Interviewer: The target is an actinomycete protein of the carboxymuconolactone decarboxylase family, possibly just one domain of it.

Target sequence: MPFGGSLARRESELVILTVATERRCEYEREHHRLLGRRAGLTPAEIEGILADETVASLSPREQVLRESARVLVRTKDLDDVQWAALRRMTTEREAIELLLLVGHYDVLATTLTTLRLEPDKHR

The starting binder, an 88-residue minibinder: SPEDDQAYVNTVRVIAVLRAMKAAYEREKAKNERLARNTGSDRLRDIYQTIARTLAKLIKGLEDFDLELQRRIAVLDARKRAEEAANN

Structure prediction before any mutation:
């Protein structure tokens, strides 16, 4: 297990924030802004992800996780080149985890958006 | 207040969504655990186990969000009681 059994908490939150940005889902953006901080993403990293900007401080592996999440949300697939890029940076277990994580937050965003459920503006 | 009443209703509805998703994921987790036990393929077993473990993580995330929203409901309830007390 120590050789790539699962995504780190920081990496999962990076992926979730990427999905939330792609889907413009305010519940996911608000909830995971806080959780991203707790997971070790800096405020600058979080705001860069949420603004869909280049975030130079992410590792090469994190850049691939972020790009894979974007592609998965936009196209519902990874082509062979995109898959190979992901697999150079992840184990198969980690790649499967990524697929499920992206799918889950995409479905949640669809459900909340379609039902017109948005968070209130609280301080 | 009307804003707080709407926030209450929306929060209750989001909790219902989270619980429906959790129930579905519990069923899928159990399914994948059975598939893992029943396959003779090492590769398929690894895939099913990975899916089940990931679903367990997603279930935990749904539970955590549910708890956060329950705390929000408690805040909205406390505000309403304070408003009612102030109005006599």
């Amino acid at each position: 297990m120590p050789f790539g059994g699962s995504l780190a908490r920081r990496e999962s939150e990076l992926v979730i924030l990427t999905v939330a940005t792609e889907r413009r889902c305010e519940y996911e953006r608000e909830h995971h802004r806080l959780l991203g901080r707790r997971a070790g993403l800096t405020p600058a990293e979080i705001e860069g992800i949420l603004a869909d900007e280049t975030v130079a401080s992410l590792s090469p592996r994190e850049q691939v996780l972020r790009e894979s999440a974007r592609v998965l949300v936009r196209t519902k697939d990874l082509d062979d080149v995109q898959w190979a890029a992901l697999r150079r940076m992840t184990t198969e277990r980690e790649a499967i985890e990524l697929l499920l994580l992206v799918g889950h937050y995409d479905v949640l965003a669809t459900t909340l958006t379609t039902l017109r459920l948005e968070p209130d503006k609280h301080r | 207040s009307p804003e707080d009443d709407q926030a209450y209703v929306n929060t209750v509805r989001v909790i219902a969504v989270l619980r429906a998703m959790k129930a579905a994921y519990e069923r899928e987790k159990a399914k994948n655990e059975r598939l893992a036990r029943n396959t003779g393929s090492d590769r398929l077993r690894d895939i099913y186990q990975t899916i089940a473990r990931t679903l367990a993580k997603l279930i935990k995330g749904l539970e955590d969000f549910d708890l956060e929203l329950q705390r929000r409901i408690a805040v909205l309830d406390a505000r309403k009681r304070a408003e009612e007390a102030a109005n006599n």

What is the site like?

Designer: Two binder helices cover a largely hydrophobic helical surface, with the target's H104 in the middle, E92 and R93 at one end, and a loop carrying L117 and D120 at the other. Nothing here is measured: structures and binding outcomes are all predictions. Each candidate is compared with the template, the best design so far.

Interviewer: The binder's V14 rests on target Y27, L112 and L117, R43 pairs with E92, and R72 with D120 and H122. Tell me if V14->M, R43->A and R72->F compromise binding.

Designer: Yes, predicted binding suffers, and no reliable pose emerges. Removing two salt bridges while enlarging a packed side chain may be too much.

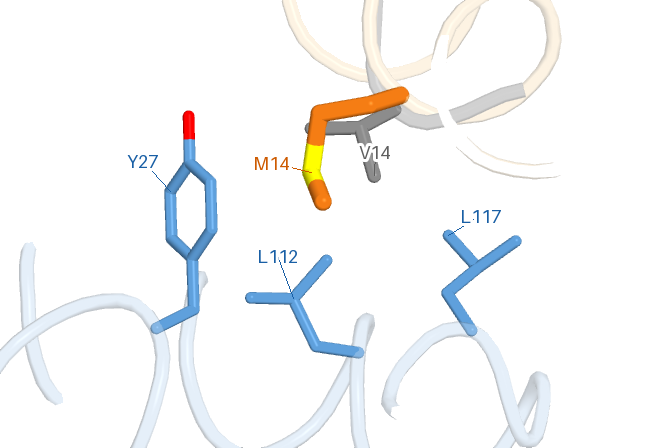
V14->M near target Y27, L112 and L117, with the old side chain gray, the new orange and target residues blue. Each close-up shows one of several predicted models, with close polar atoms joined by dashes; only those that persist from model to model count as bonds in the text.

Interviewer: Would K31->A with R72->Q mature affinity? Binder K31 has no lasting contact, while R72 holds target D120 and H122.

Designer: No, predicted affinity stays about flat, so the template stands. Q72 lets go of both partners, suggesting they are dispensable here.

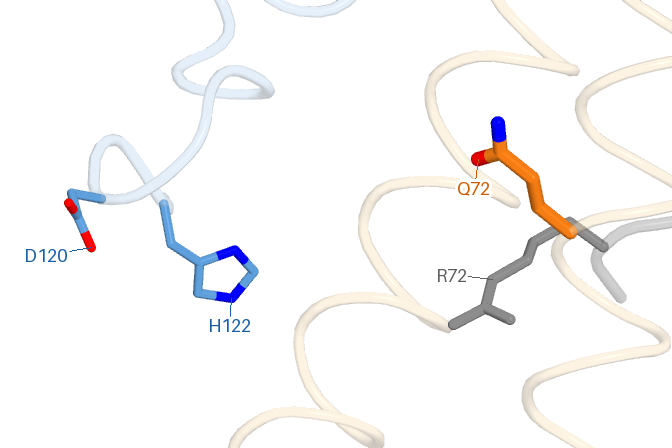
R72->Q beside target D120 and H122.

Interviewer: Does pairing R72->Q with V9->A, another binder position off the interface, weaken or strengthen association?

Designer: Neither, in the prediction. Q72 again loses its partners at little apparent cost, and the template stays.

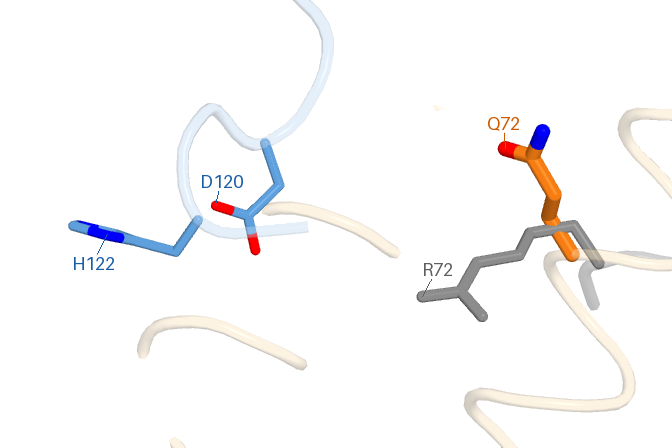
R72->Q with target D120 and H122.

Interviewer: Binder T11 grazes target Y27, and L58 lies against H104. Weaker or stronger with T11->S and L58->F?

Designer: Stronger, as modelled, and this becomes the template. F58 spans target L100, L101 and H104, while S11 only brushes L117. The ring probably fills hydrophobic space better, though binder N10 also gains a hydrogen bond to the R116 backbone.

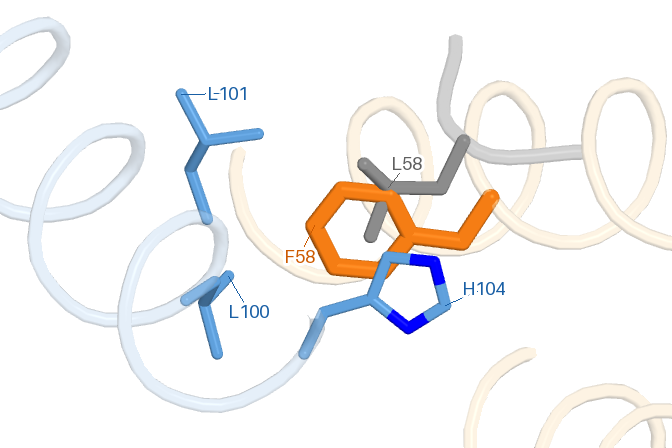
L58->F among target L100, L101 and H104.

Interviewer: Tell me if Y8->R, R13->W, E68->K and R79->T compromise binding. Binder R13 now sits on target L115, E68 hydrogen-bonds to Y27, and the others are off the interface.

Designer: They don't; predicted binding strengthens, and all four carry forward. W13 keeps L115, while K68 hydrogen-bonds to target H31 and forms a salt bridge with D120. A positive charge plausibly suits that acidic loop, but its contribution isn't isolated.

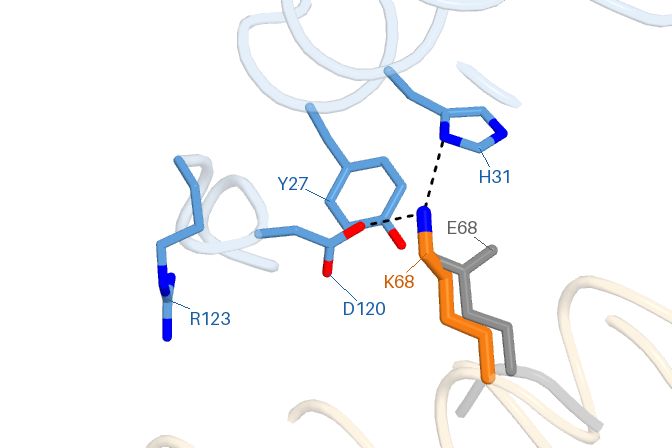
E68->K near target Y27, H31, D120 and R123.

Interviewer: Would M21->F, F65->K and R72->E mature affinity? Binder M21 touches target V107 and L108, F65 covers Y27, L112 and L117, and R72 holds D120 and the E118 backbone.

Designer: No, predicted affinity falls sharply, with no dependable pose. Likely problems are lysine on a hydrophobic patch and glutamate facing D120.

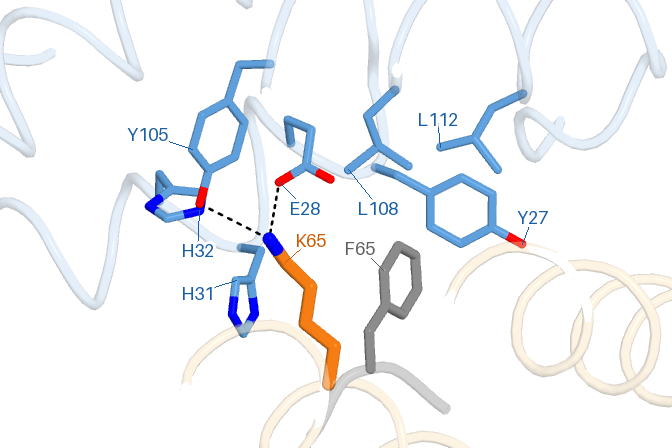
F65->K amid target Y27, E28, H31, H32, Y105, L108 and L112.

Interviewer: Binder S11 skims target L117, and L62 leans on H104. Do S11->L and L62->R weaken or strengthen association?

Designer: They weaken it greatly in the model. L11 still only skims, while R62 hydrogen-bonds to H104 and reaches L108. Burying its charge may cost more than those contacts repay.

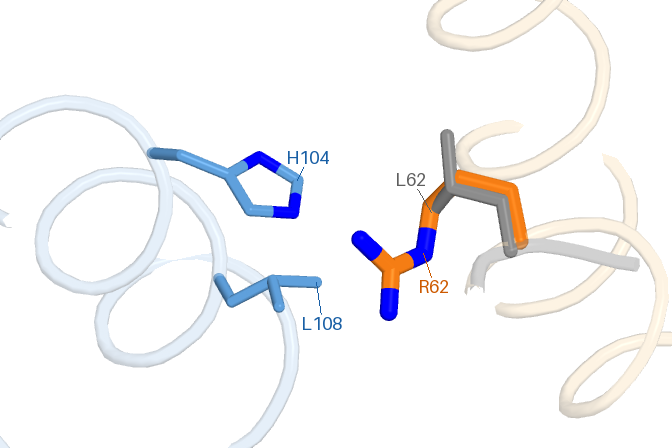
L62->R beside target H104 and L108.

Interviewer: Weaker or stronger with D46->L, F58->S and F65->L? Binder D46 pairs with target R93, and each phenylalanine covers its hydrophobic patch.

Designer: Much weaker, computationally. L46 loses the salt bridge, S58 retains only H104, and L65 only Y27. The smaller side chains probably leave both patches underfilled.

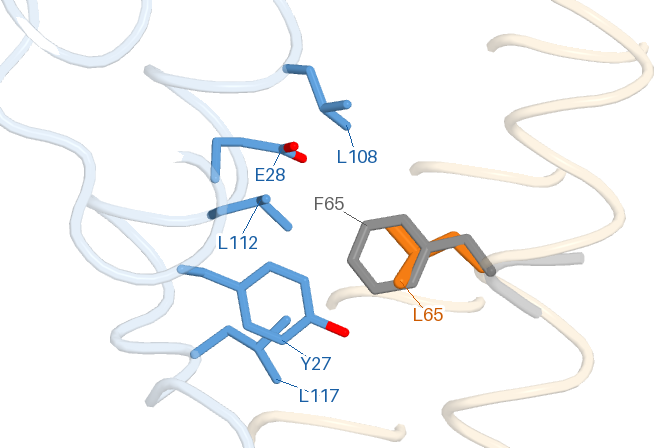
F65->L near target Y27, E28, L108, L112 and L117.

Interviewer: Tell me if W13->R, R43->Y and T54->N compromise binding. The old residues meet target L115, E92 and L100, respectively.

Designer: No, binding is predicted to improve, giving a new template. R13 and N54 keep those partners, while Y43 trades the salt bridge for a hydrogen bond and packing against E92. That might fit better, but the contacts don't clearly explain the gain.

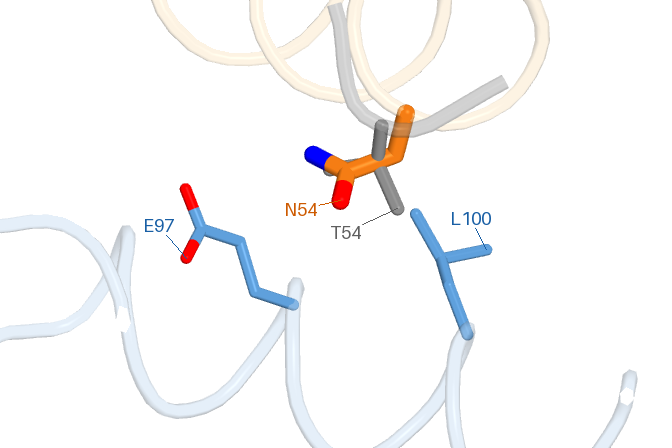
T54->N beside target E97 and L100.

Interviewer: Would D46->N, L69->Y and L76->V mature affinity? Binder D46 pairs with target R93, L69 touches L117, and L76 has no regular partner.

Designer: No, computed affinity erodes badly, and the pose is uncertain. Asparagine lacks the charge for R93, and tyrosine may crowd the loop.

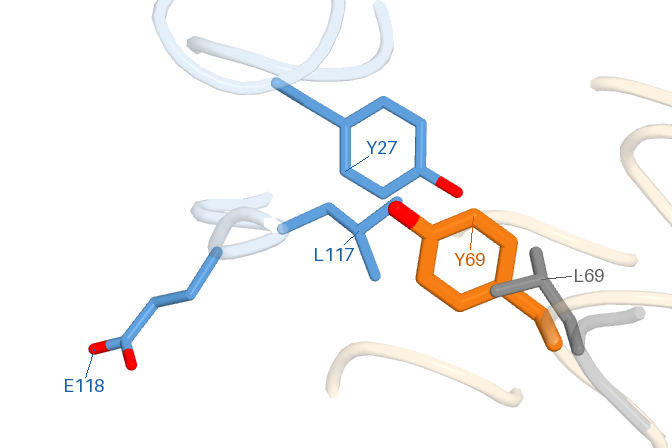
L69->Y laid onto the earlier pose, near target Y27, L117 and E118.

Interviewer: Binder N10 holds target R116, I47 rests on I96, and K68 links Y27, H31 and D120. Do N10->G, I47->A and K68->M weaken or strengthen association?

Designer: The predicted association is far weaker. G10 and A47 lose contact, M68 merely touches H31, and the binder shifts, probably because anchors at both ends go together.

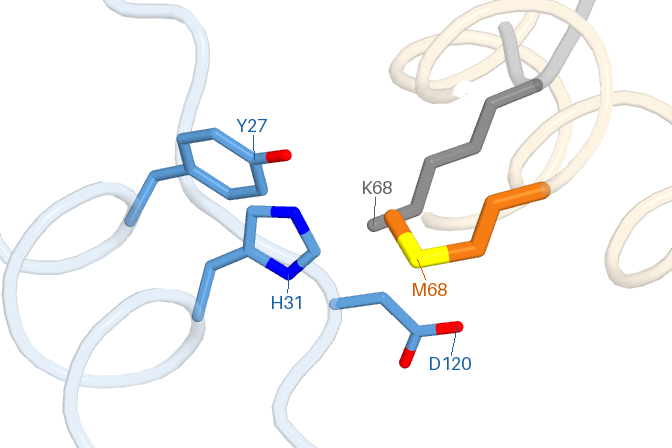
K68->M near target Y27, H31 and D120.

Interviewer: Weaker or stronger with D46->A, R53->E and F58->W? Binder D46 and R53 both neighbor target R93, one attracted and one repelled, and F58 covers L100, L101 and H104.

Designer: Weaker, by prediction. E53 gains a salt bridge to R93, but A46 loses one, and W58 gives up L100. Tryptophan may fit less well despite its size.

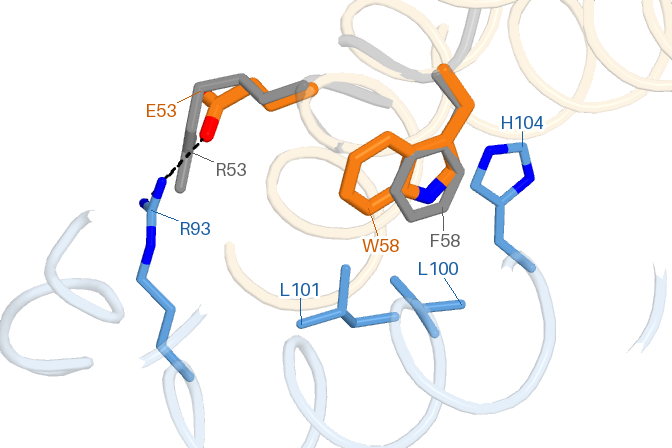
F58->W and R53->E with target R93, L100, L101 and H104.

Interviewer: Tell me if R13->E, Y25->I and D46->S compromise binding. Binder R13 meets target L115, Y25 packs against and hydrogen-bonds to H104, and D46 pairs with R93.

Designer: Yes, severely in the prediction, leaving no trustworthy pose. Isoleucine cannot make that hydrogen bond, nor serine that salt bridge, so several losses may add up.

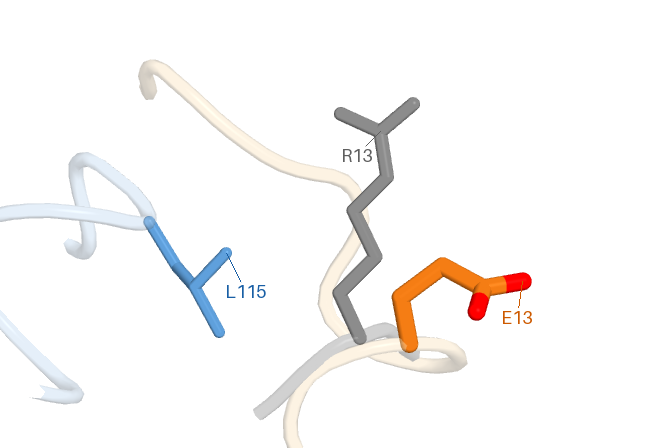
R13->E laid onto the earlier pose, beside target L115.

Interviewer: Would R13->Q, L18->F, Y43->F and R72->G mature affinity? In order, the old residues touch target L115, graze L108, hydrogen-bond to E92, and hold E118 and D120.

Designer: No, expected affinity drops steeply. Q13 keeps L115 and F18 gains packing on L108 and T111, but F43 loses its hydrogen bond and G72 its contacts. Since glutamine at 72 is tolerated in the starting design, lost contacts there may not be the cause; glycine could also loosen the helix.

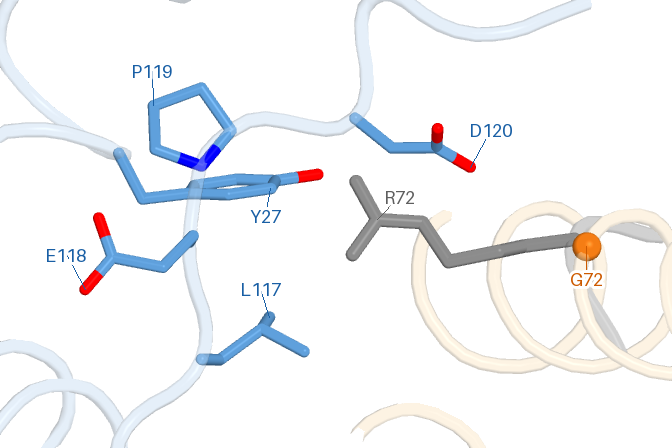
R72->G near target Y27, L117, E118, P119 and D120.

Interviewer: Do F58->L and K68->N weaken or strengthen association? Binder F58 spans target L100, L101 and H104, and K68 links Y27, H31 and D120.

Designer: They weaken it considerably, as computed. L58 reaches only H104, and N68 only H31, without the salt bridge. This supports both the ring and the charge, without separating them.

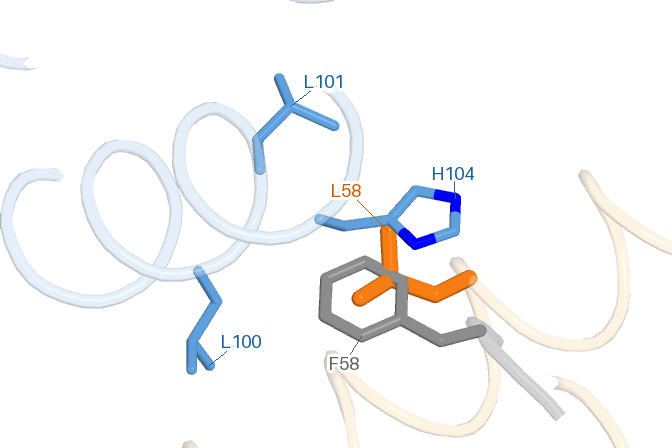
F58->L among target L100, L101 and H104.

Interviewer: Weaker or stronger with Y25->Q and L76->E? Binder Y25 packs against and hydrogen-bonds to target H104, while L76 is off the interface.

Designer: Much weaker in the model. Q25 keeps the hydrogen bond but loses the packing, the pose moves, and binder N10 releases target R116. The ring probably matters, though E76, still without a partner, could disturb the binder itself.

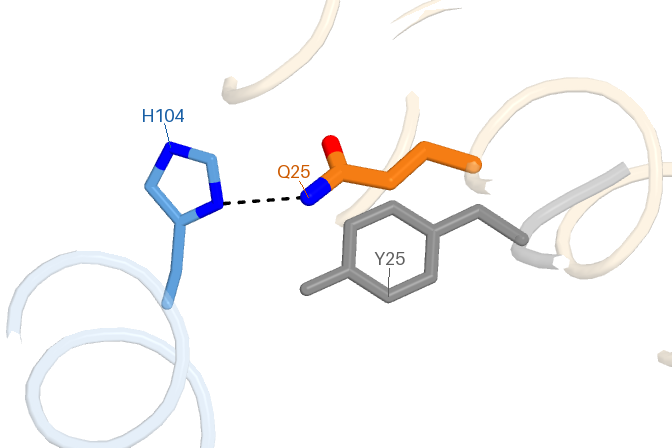
Y25->Q beside target H104.

Interviewer: Which design is best overall?

Designer: The template carrying Y8->R, T11->S, R43->Y, T54->N, L58->F, E68->K and R79->T, with position 13 back to arginine. It has a confident modelled interface and far better predicted binding than the start.

Its sequence: SPEDDQARVNSVRVIAVLRAMKAAYEREKAKNERLARNTGSDYLRDIYQTIARNLAKFIKGLEDFDLKLQRRIAVLDATKRAEEAANN

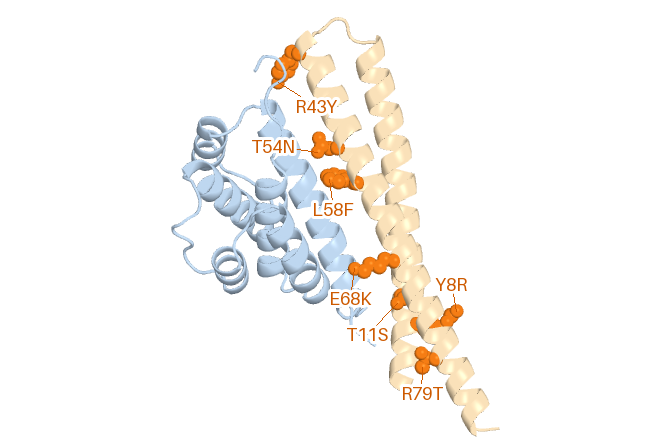
The final complex, target pale blue and binder pale orange, with side chains that differ from the start as orange spheres.

Interviewer: What does this target want from a binder?

Designer: The predictions favor an aromatic, hydrophobic center: binder F58 over target L100, L101 and H104, F65 over Y27, L112 and L117, and Y25 and L62 against H104. Binder V14, V17, M21, I47 and L69 supply the surrounding nonpolar packing.

At the edges they favor matched polar partners: binder K68 for target D120, D46 for R93, Y43 for E92, and N10 for the R116 backbone. Position 13 accepts arginine or tryptophan, and R72 is replaceable by glutamine, at least early on.

They disfavor charges at 62 or 65, shrinking the aromatic residues, tryptophan at 58, and neutralizing 46 or 68. Because the substitutions come in groups, each preference remains an inference.